Biochemist: The target is a DUF600 family protein from Listeria booriae.

Target sequence: MSFETELNQIYQKIAQKINDMIPVEWKEFHFHAEIQDGDGGVYFFFQPSNKQEYVYSYFIPEVYGVEKSSFDNSEDELFDLAIDLQSEFIENEMEPWFSVTLSVDENRKIKIHFDYLDWNKSNFGPSDRMKYFQFKQLNALDLNENNKKLVDAMSEYEKINA

Starting minibinder: LEELIKSGNFEAALKVLAGAQSAELVILKAKVLLEVAKKDPKDANMLRTFPEVYYIDKHHFRSKAVQEEIDSYAKKIKAIIKAKQ

Modelled complex:
Amino acid sequence: MSFETELNQIYQKIAQKINDMIPVEWKEFHFHAEIQDGDGGVYFFFQPSNKQEYVYSYFIPEVYGVEKSSFDNSEDELFDLAIDLQSEFIENEMEPWFSVTLSVDENRKIKIHFDYLDWNKSNFGPSDRMKYFQFKQLNALDLNENNKKLVDAMSEYEKINA
Amino acid sequence: LEELIKSGNFEAALKVLAGAQSAELVILKAKVLLEVAKKDPKDANMLRTFPEVYYIDKHHFRSKAVQEEIDSYAKKIKAIIKAKQ
């Protein structure tokens, strides 16, 4: 099976898993995984069909009454799929990415982006990187003074180190 | 950093811990936030990063032991804040 066929099968599994995890009708979602040396995290934001706001995936149990243990198991499975995706790069002797973004729109079209910048070498932690994701990918970050300074600094870091 | 924490200079300690990447530093950030909560549980500015540690940073580490240690500090912080409301 070709490298690109393997990737596409994993993309479909990730999208299906996220669709299964969202307990309401949705317009779009944006998945993000960061993985280095087998450690890291996953999350997604989705937009319910009848709302403009995005919902952070980790709020699903409390917002919709989903059992936390069930959600945590699904999140672990989602992380394992992201590991499978990165492993395809490694098994094909390609440079592993630092992060992947997978977006699904209202028409069920999948878009993929890989980022190779090692943010672990920066002074920007996981929470900073999530705010940057909300800014760049979702256009949904509240731009108070602190967030403006953060995104400006992260943008500059990215320009210098990309 | 140890000097800042020992002397009770938690504002400076949290500035050093901004952008913490490692499990050890995130756990230490949770510990400092607990000391802030003990001292002044209504200090919203000093406690502003507590939700980030609990909802975001914790989930960036796959080790359940790391997650449980962060949760133990978070539970204490929540209890102190609630008791002082």

All structures and effects on binding discussed here are computed predictions rather than measurements.

Would you rate the binder replacement E52→K as positive, negative or null for affinity?

Structural biologist: Negative, the prediction says, so the starting design remains the current lead. E52, in the binder's fourth helix, forms a salt bridge with target K131. Lysine still rests against target S127 but loses the backbone hydrogen bond to it, and its positive charge probably repels K131.

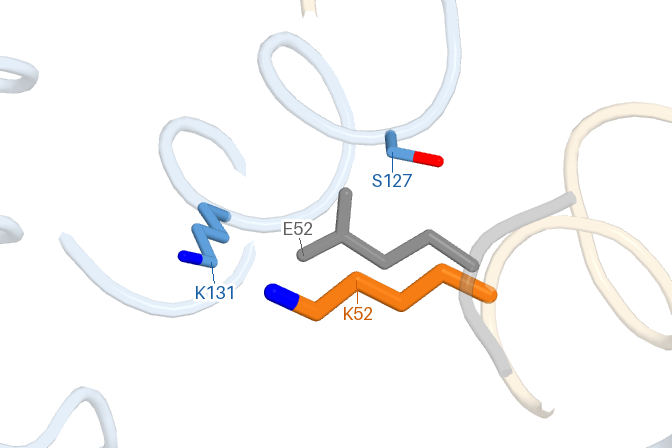
E52→K beside target S127 and K131, with the old side chain gray, the new one orange and target residues blue. These views use one predicted model apiece and draw its polar contacts as dashes; a bond that most other predictions lack is treated as absent in the text.

Biochemist: Does binding get worse or better with Y55→K, K58→H and R62→A?

Structural biologist: Far worse, as modelled, with no reliable placement of the binder. In the current lead, Y55 lies against target F59, while loop residue R62 meets target D39 and F79 and pairs with D76. Binder K58 has no steady partner. Losing the ring or the salt bridge could matter, but their effects are entangled.

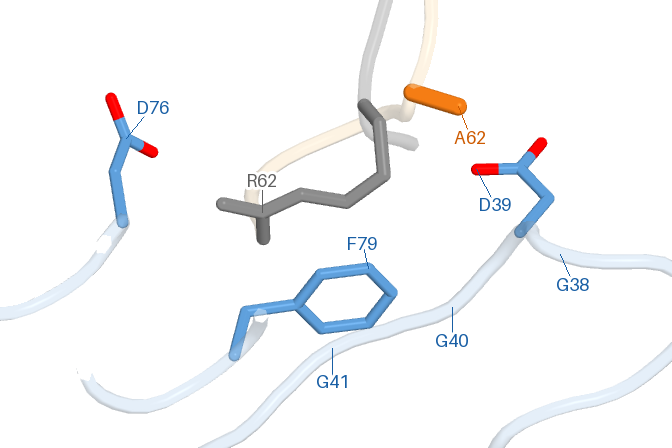
R62→A overlaid on the earlier pose, near target D39, D76 and F79.

Biochemist: Is Q21→N with Y55→Q and D57→T harmful or helpful?

Structural biologist: Very harmful, apparently: no convincing complex is predicted. Binder Q21 reaches from a loop to hydrogen-bond with the target's backbone, and binder D57 bonds to target S127. This candidate alters both and removes the ring at 55, so I can't blame any one replacement.

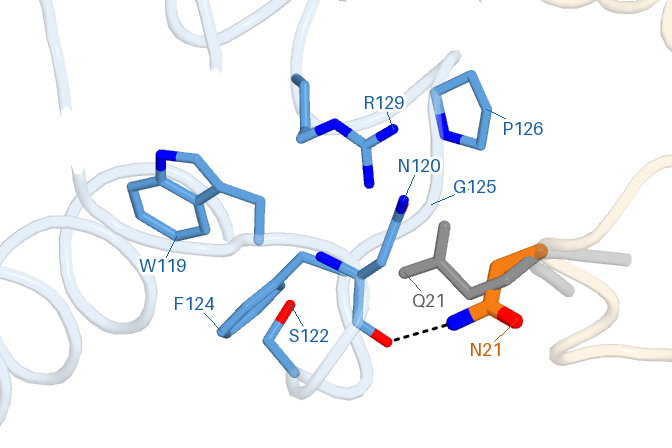
Q21→N, one of this candidate's replacements, near target W119, S122, F124 and R129.

Biochemist: What happens to binding with Q21→N alone?

Structural biologist: It is predicted to improve, and this becomes the current lead. The shorter amide still sits against target N120 and hydrogen-bonds to R129 and the backbones of S122 and F124, though the bond to W119 drops out here. These contacts don't explain the gain. The result does suggest that the previous candidate suffered from its other replacements.

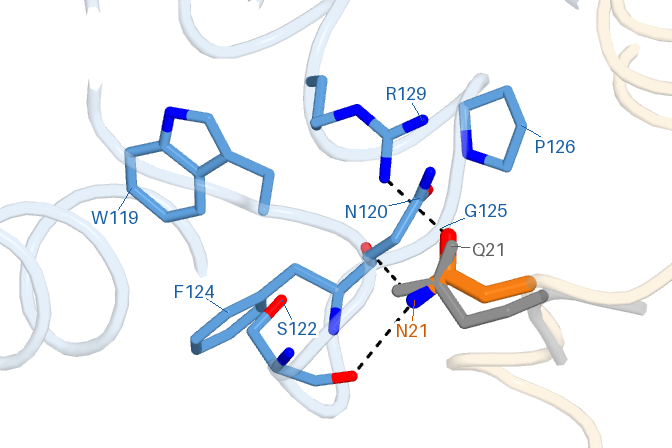
Q21→N among target W119, N120, S122, F124 and R129.

Biochemist: Quick check on adding E52→D, I56→V and Q67→R: gain, loss or wash?

Structural biologist: A computed gain, so all three join N21 in the current lead. D52 keeps the salt bridge to target K131. V56 still nestles against target Y56, S127 and M130, giving up P126. In the fifth helix, R67 pairs with target E75, where glutamine had no steady contact. Elsewhere, binder Y55 loses a hydrogen bond to target E62, and binder H60 loses touch with target G40. The new charge pair may help, but its contribution isn't isolated.

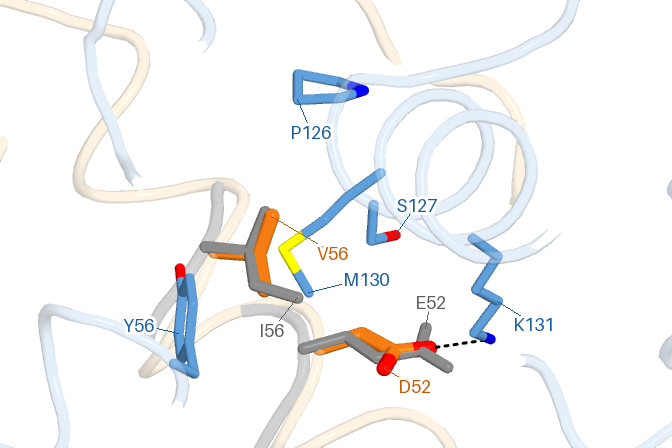
I56→V and E52→D with target Y56, P126, S127, M130 and K131.

Biochemist: Does D52→A weaken binding?

Structural biologist: Yes, sharply, in the prediction. Alanine loses both the salt bridge to target K131 and the contact with S127. It only grazes target Y56, F59 and M130, which suggests the binder has shifted.

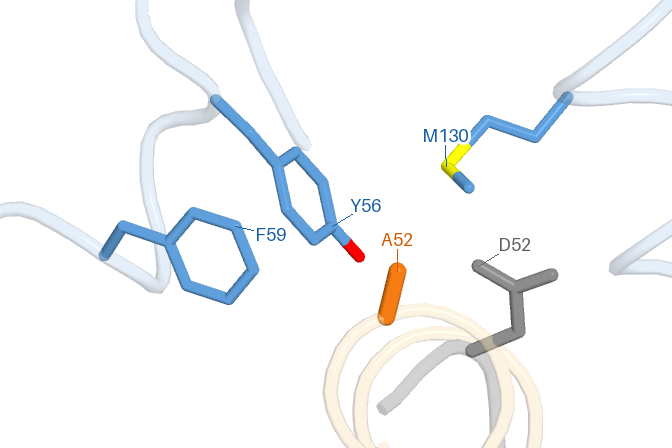
D52→A near target Y56, F59 and M130, with the old binder overlaid on the new pose.

Biochemist: How would you rate D52→H: positive, negative or null?

Structural biologist: Negative for expected affinity, though less severe than alanine. Histidine stays against target S127 and adds a backbone hydrogen bond there, while binder Y55 regains its bond to target E62. Neither seems to make up for the lost pairing with target K131.

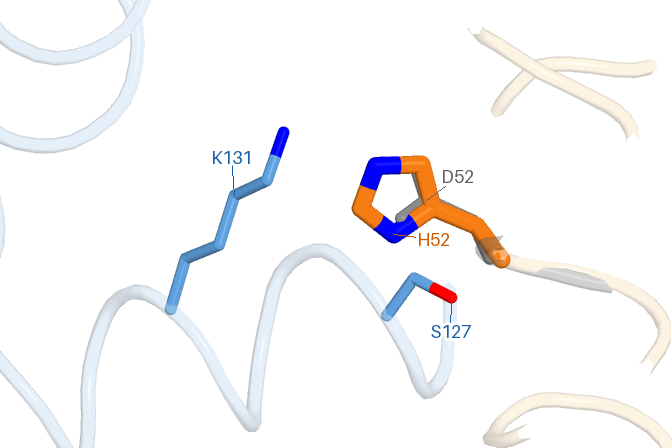
D52→H beside target S127 and K131.

Biochemist: Is binding better or worse with N9→D, Y55→Q and D57→T?

Structural biologist: Worse, by the prediction. Binder position 9 has no steady contact either way, and Q55 preserves the contacts with target Y56 and F59. T57 leans on target P126 but loses aspartate's hydrogen bonds to S127. Binder D52 picks up a bond to S127, while N21 and H60 lose theirs to target W119 and R129, respectively. I suspect position 57, though this candidate doesn't isolate it.

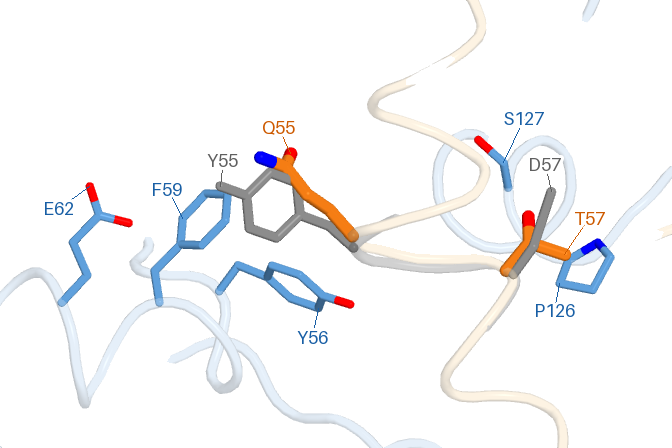
Y55→Q and D57→T with target Y56, F59, E62, P126 and S127.

Biochemist: Are F61→Y, R62→I and R67→Q together harmful or helpful?

Structural biologist: Very harmful, as modelled, leaving no dependable binding arrangement. Binder F61 only brushes target D39 and G40. In the current lead, however, R62 pairs with target E75 and D76, and R67 with E75. Removing both positive charges from this acidic patch is the likelier cause.

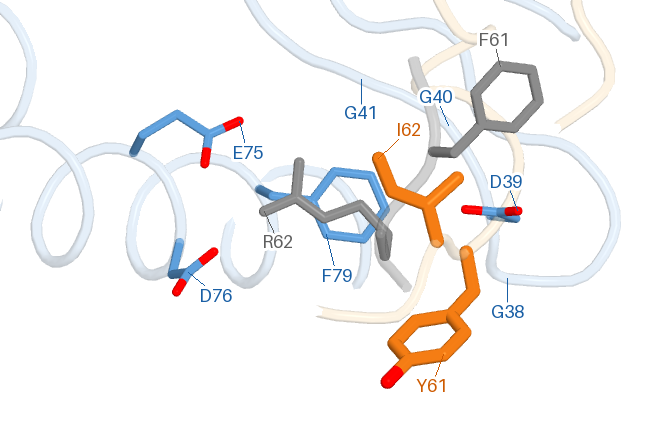
R62→I and F61→Y overlaid on the earlier pose, near target D39, G40, E75, D76 and F79.

Biochemist: What happens if we go with R62→E?

Structural biologist: Predicted binding gets much weaker, and the binder can't be placed with confidence. Glutamate would put a negative charge among target D39, E75 and D76, presumably turning attraction into repulsion. Here the loss traces to position 62 alone.

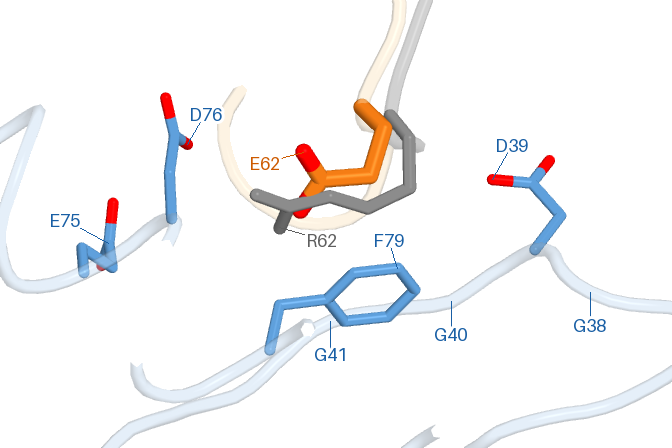
R62→E with target D39, E75, D76 and F79.

Biochemist: And D57→S: gain, loss or wash?

Structural biologist: A large predicted loss. Aspartate hydrogen-bonds to both the backbone and side chain of target S127, near the start of a helix, where negative charge is generally welcome. Serine, shorter and neutral, scarcely reaches P126 and S127. A new contact between binder Y55 and target Y58 apparently can't compensate.

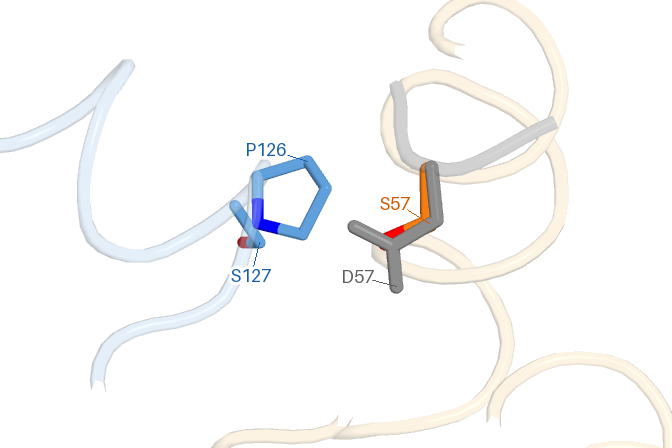
D57→S beside target P126 and S127.

Biochemist: Does N21→H weaken binding?

Structural biologist: Yes, it is expected to, greatly. In the current lead, N21 hydrogen-bonds to target R129 and the backbones of W119, S122 and F124. Histidine trades that network for a backbone bond to N120, lying against N120 and P126. Its ring probably can't reproduce the amide's geometry.

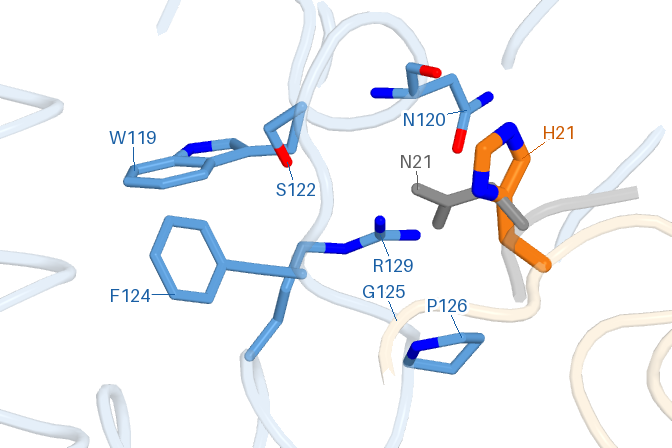
N21→H among target W119, N120, S122, F124, P126 and R129.

Biochemist: Positive, negative or null for R48→L, Y55→E and R62→W?

Structural biologist: Strongly negative in the prediction, with no trustworthy pose. Binder R48 only skims target N146, so the other replacements look more suspect. Glutamate puts a charge where a ring met target F59, and tryptophan can't form arginine's salt bridges with target E75 and D76.

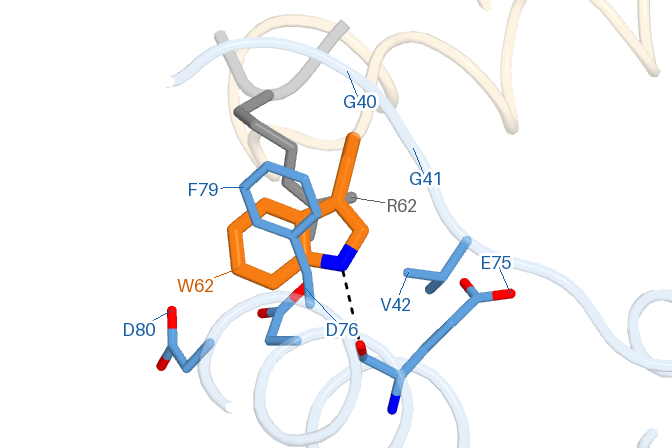
R62→W near target E75, D76, F79 and D80.

Biochemist: Do A18→F, R48→P and Y55→F make binding worse or better?

Structural biologist: Much worse, as computed. F18, in the second helix, makes only glancing contact with target G125 and D128. F55 lies against target Y56 and F59 but loses the backbone hydrogen bond to Y56. Binder N21 loses its bond to target W119, and D52 and D57 each lose a contact with target S127. P48 has no steady partner and may distort the fourth helix, but the blame can't be apportioned.

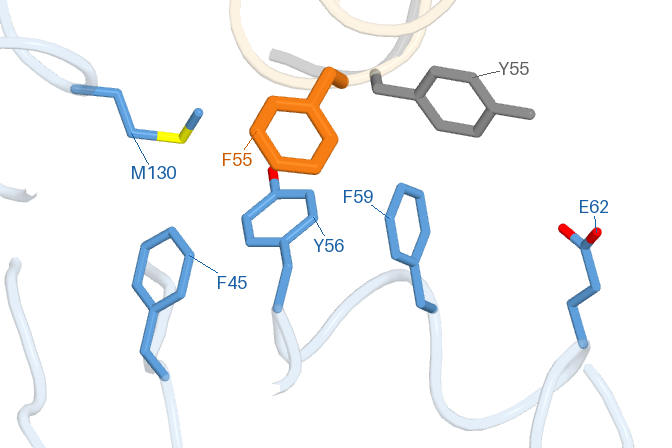
Y55→F with target F45, Y56, F59, E62 and M130.

Biochemist: Is Y55→W with F61→M and R67→H harmful or helpful?

Structural biologist: Very harmful, going by the prediction, which yields no credible complex. Tryptophan may be too bulky beside target F59, and mostly neutral histidine is unlikely to preserve the salt bridge to target E75. Binder position 61 makes little contact, but could contribute too.

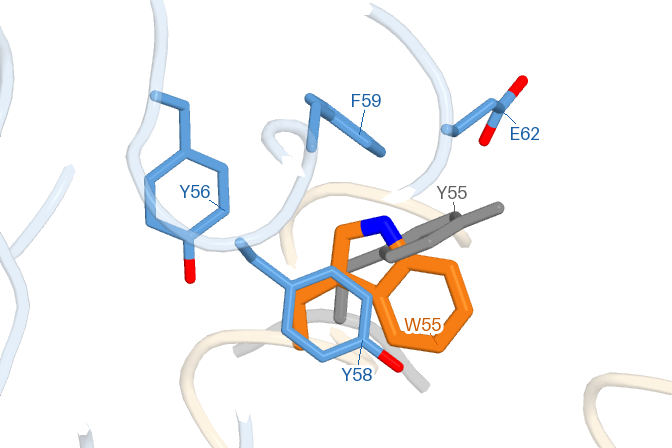
Y55→W near target Y56, Y58, F59 and E62.

Biochemist: Which design comes out best overall?

Structural biologist: The one carrying Q21→N, E52→D, I56→V and Q67→R. It is predicted to bind far better than the start, with a confidently modelled interface.

Final sequence: LEELIKSGNFEAALKVLAGANSAELVILKAKVLLEVAKKDPKDANMLRTFPDVYYVDKHHFRSKAVREEIDSYAKKIKAIIKAKQ

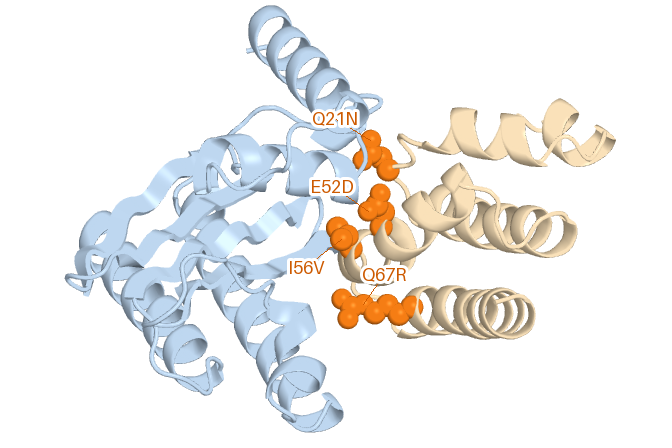
The whole final complex, with the target pale blue, the binder pale orange and side chains that differ from the start as orange spheres.

Biochemist: So what does this target want from a binder?

Structural biologist: The predictions favor an amide at binder position 21, preferably asparagine, to bond with the target backbone around S122 and F124. They favor an acid at 52 for target K131, aspartate at 57 for target S127, and arginine at 62 for target E75 and D76. Arginine at 67 seems to suit that patch too, though it is only tested in combination.

Binder Y55 and V56 cover the hydrophobic surface of target Y56, F59 and M130, with the same caveat. Binder H59 touches target Y58, and H60 meets target E34, P126 and R129, but neither histidine is varied.

The predictions argue against histidine at 21, neutral or positive side chains at 52, serine at 57, and reversing the charge at 62. Removing that charge looks risky as well.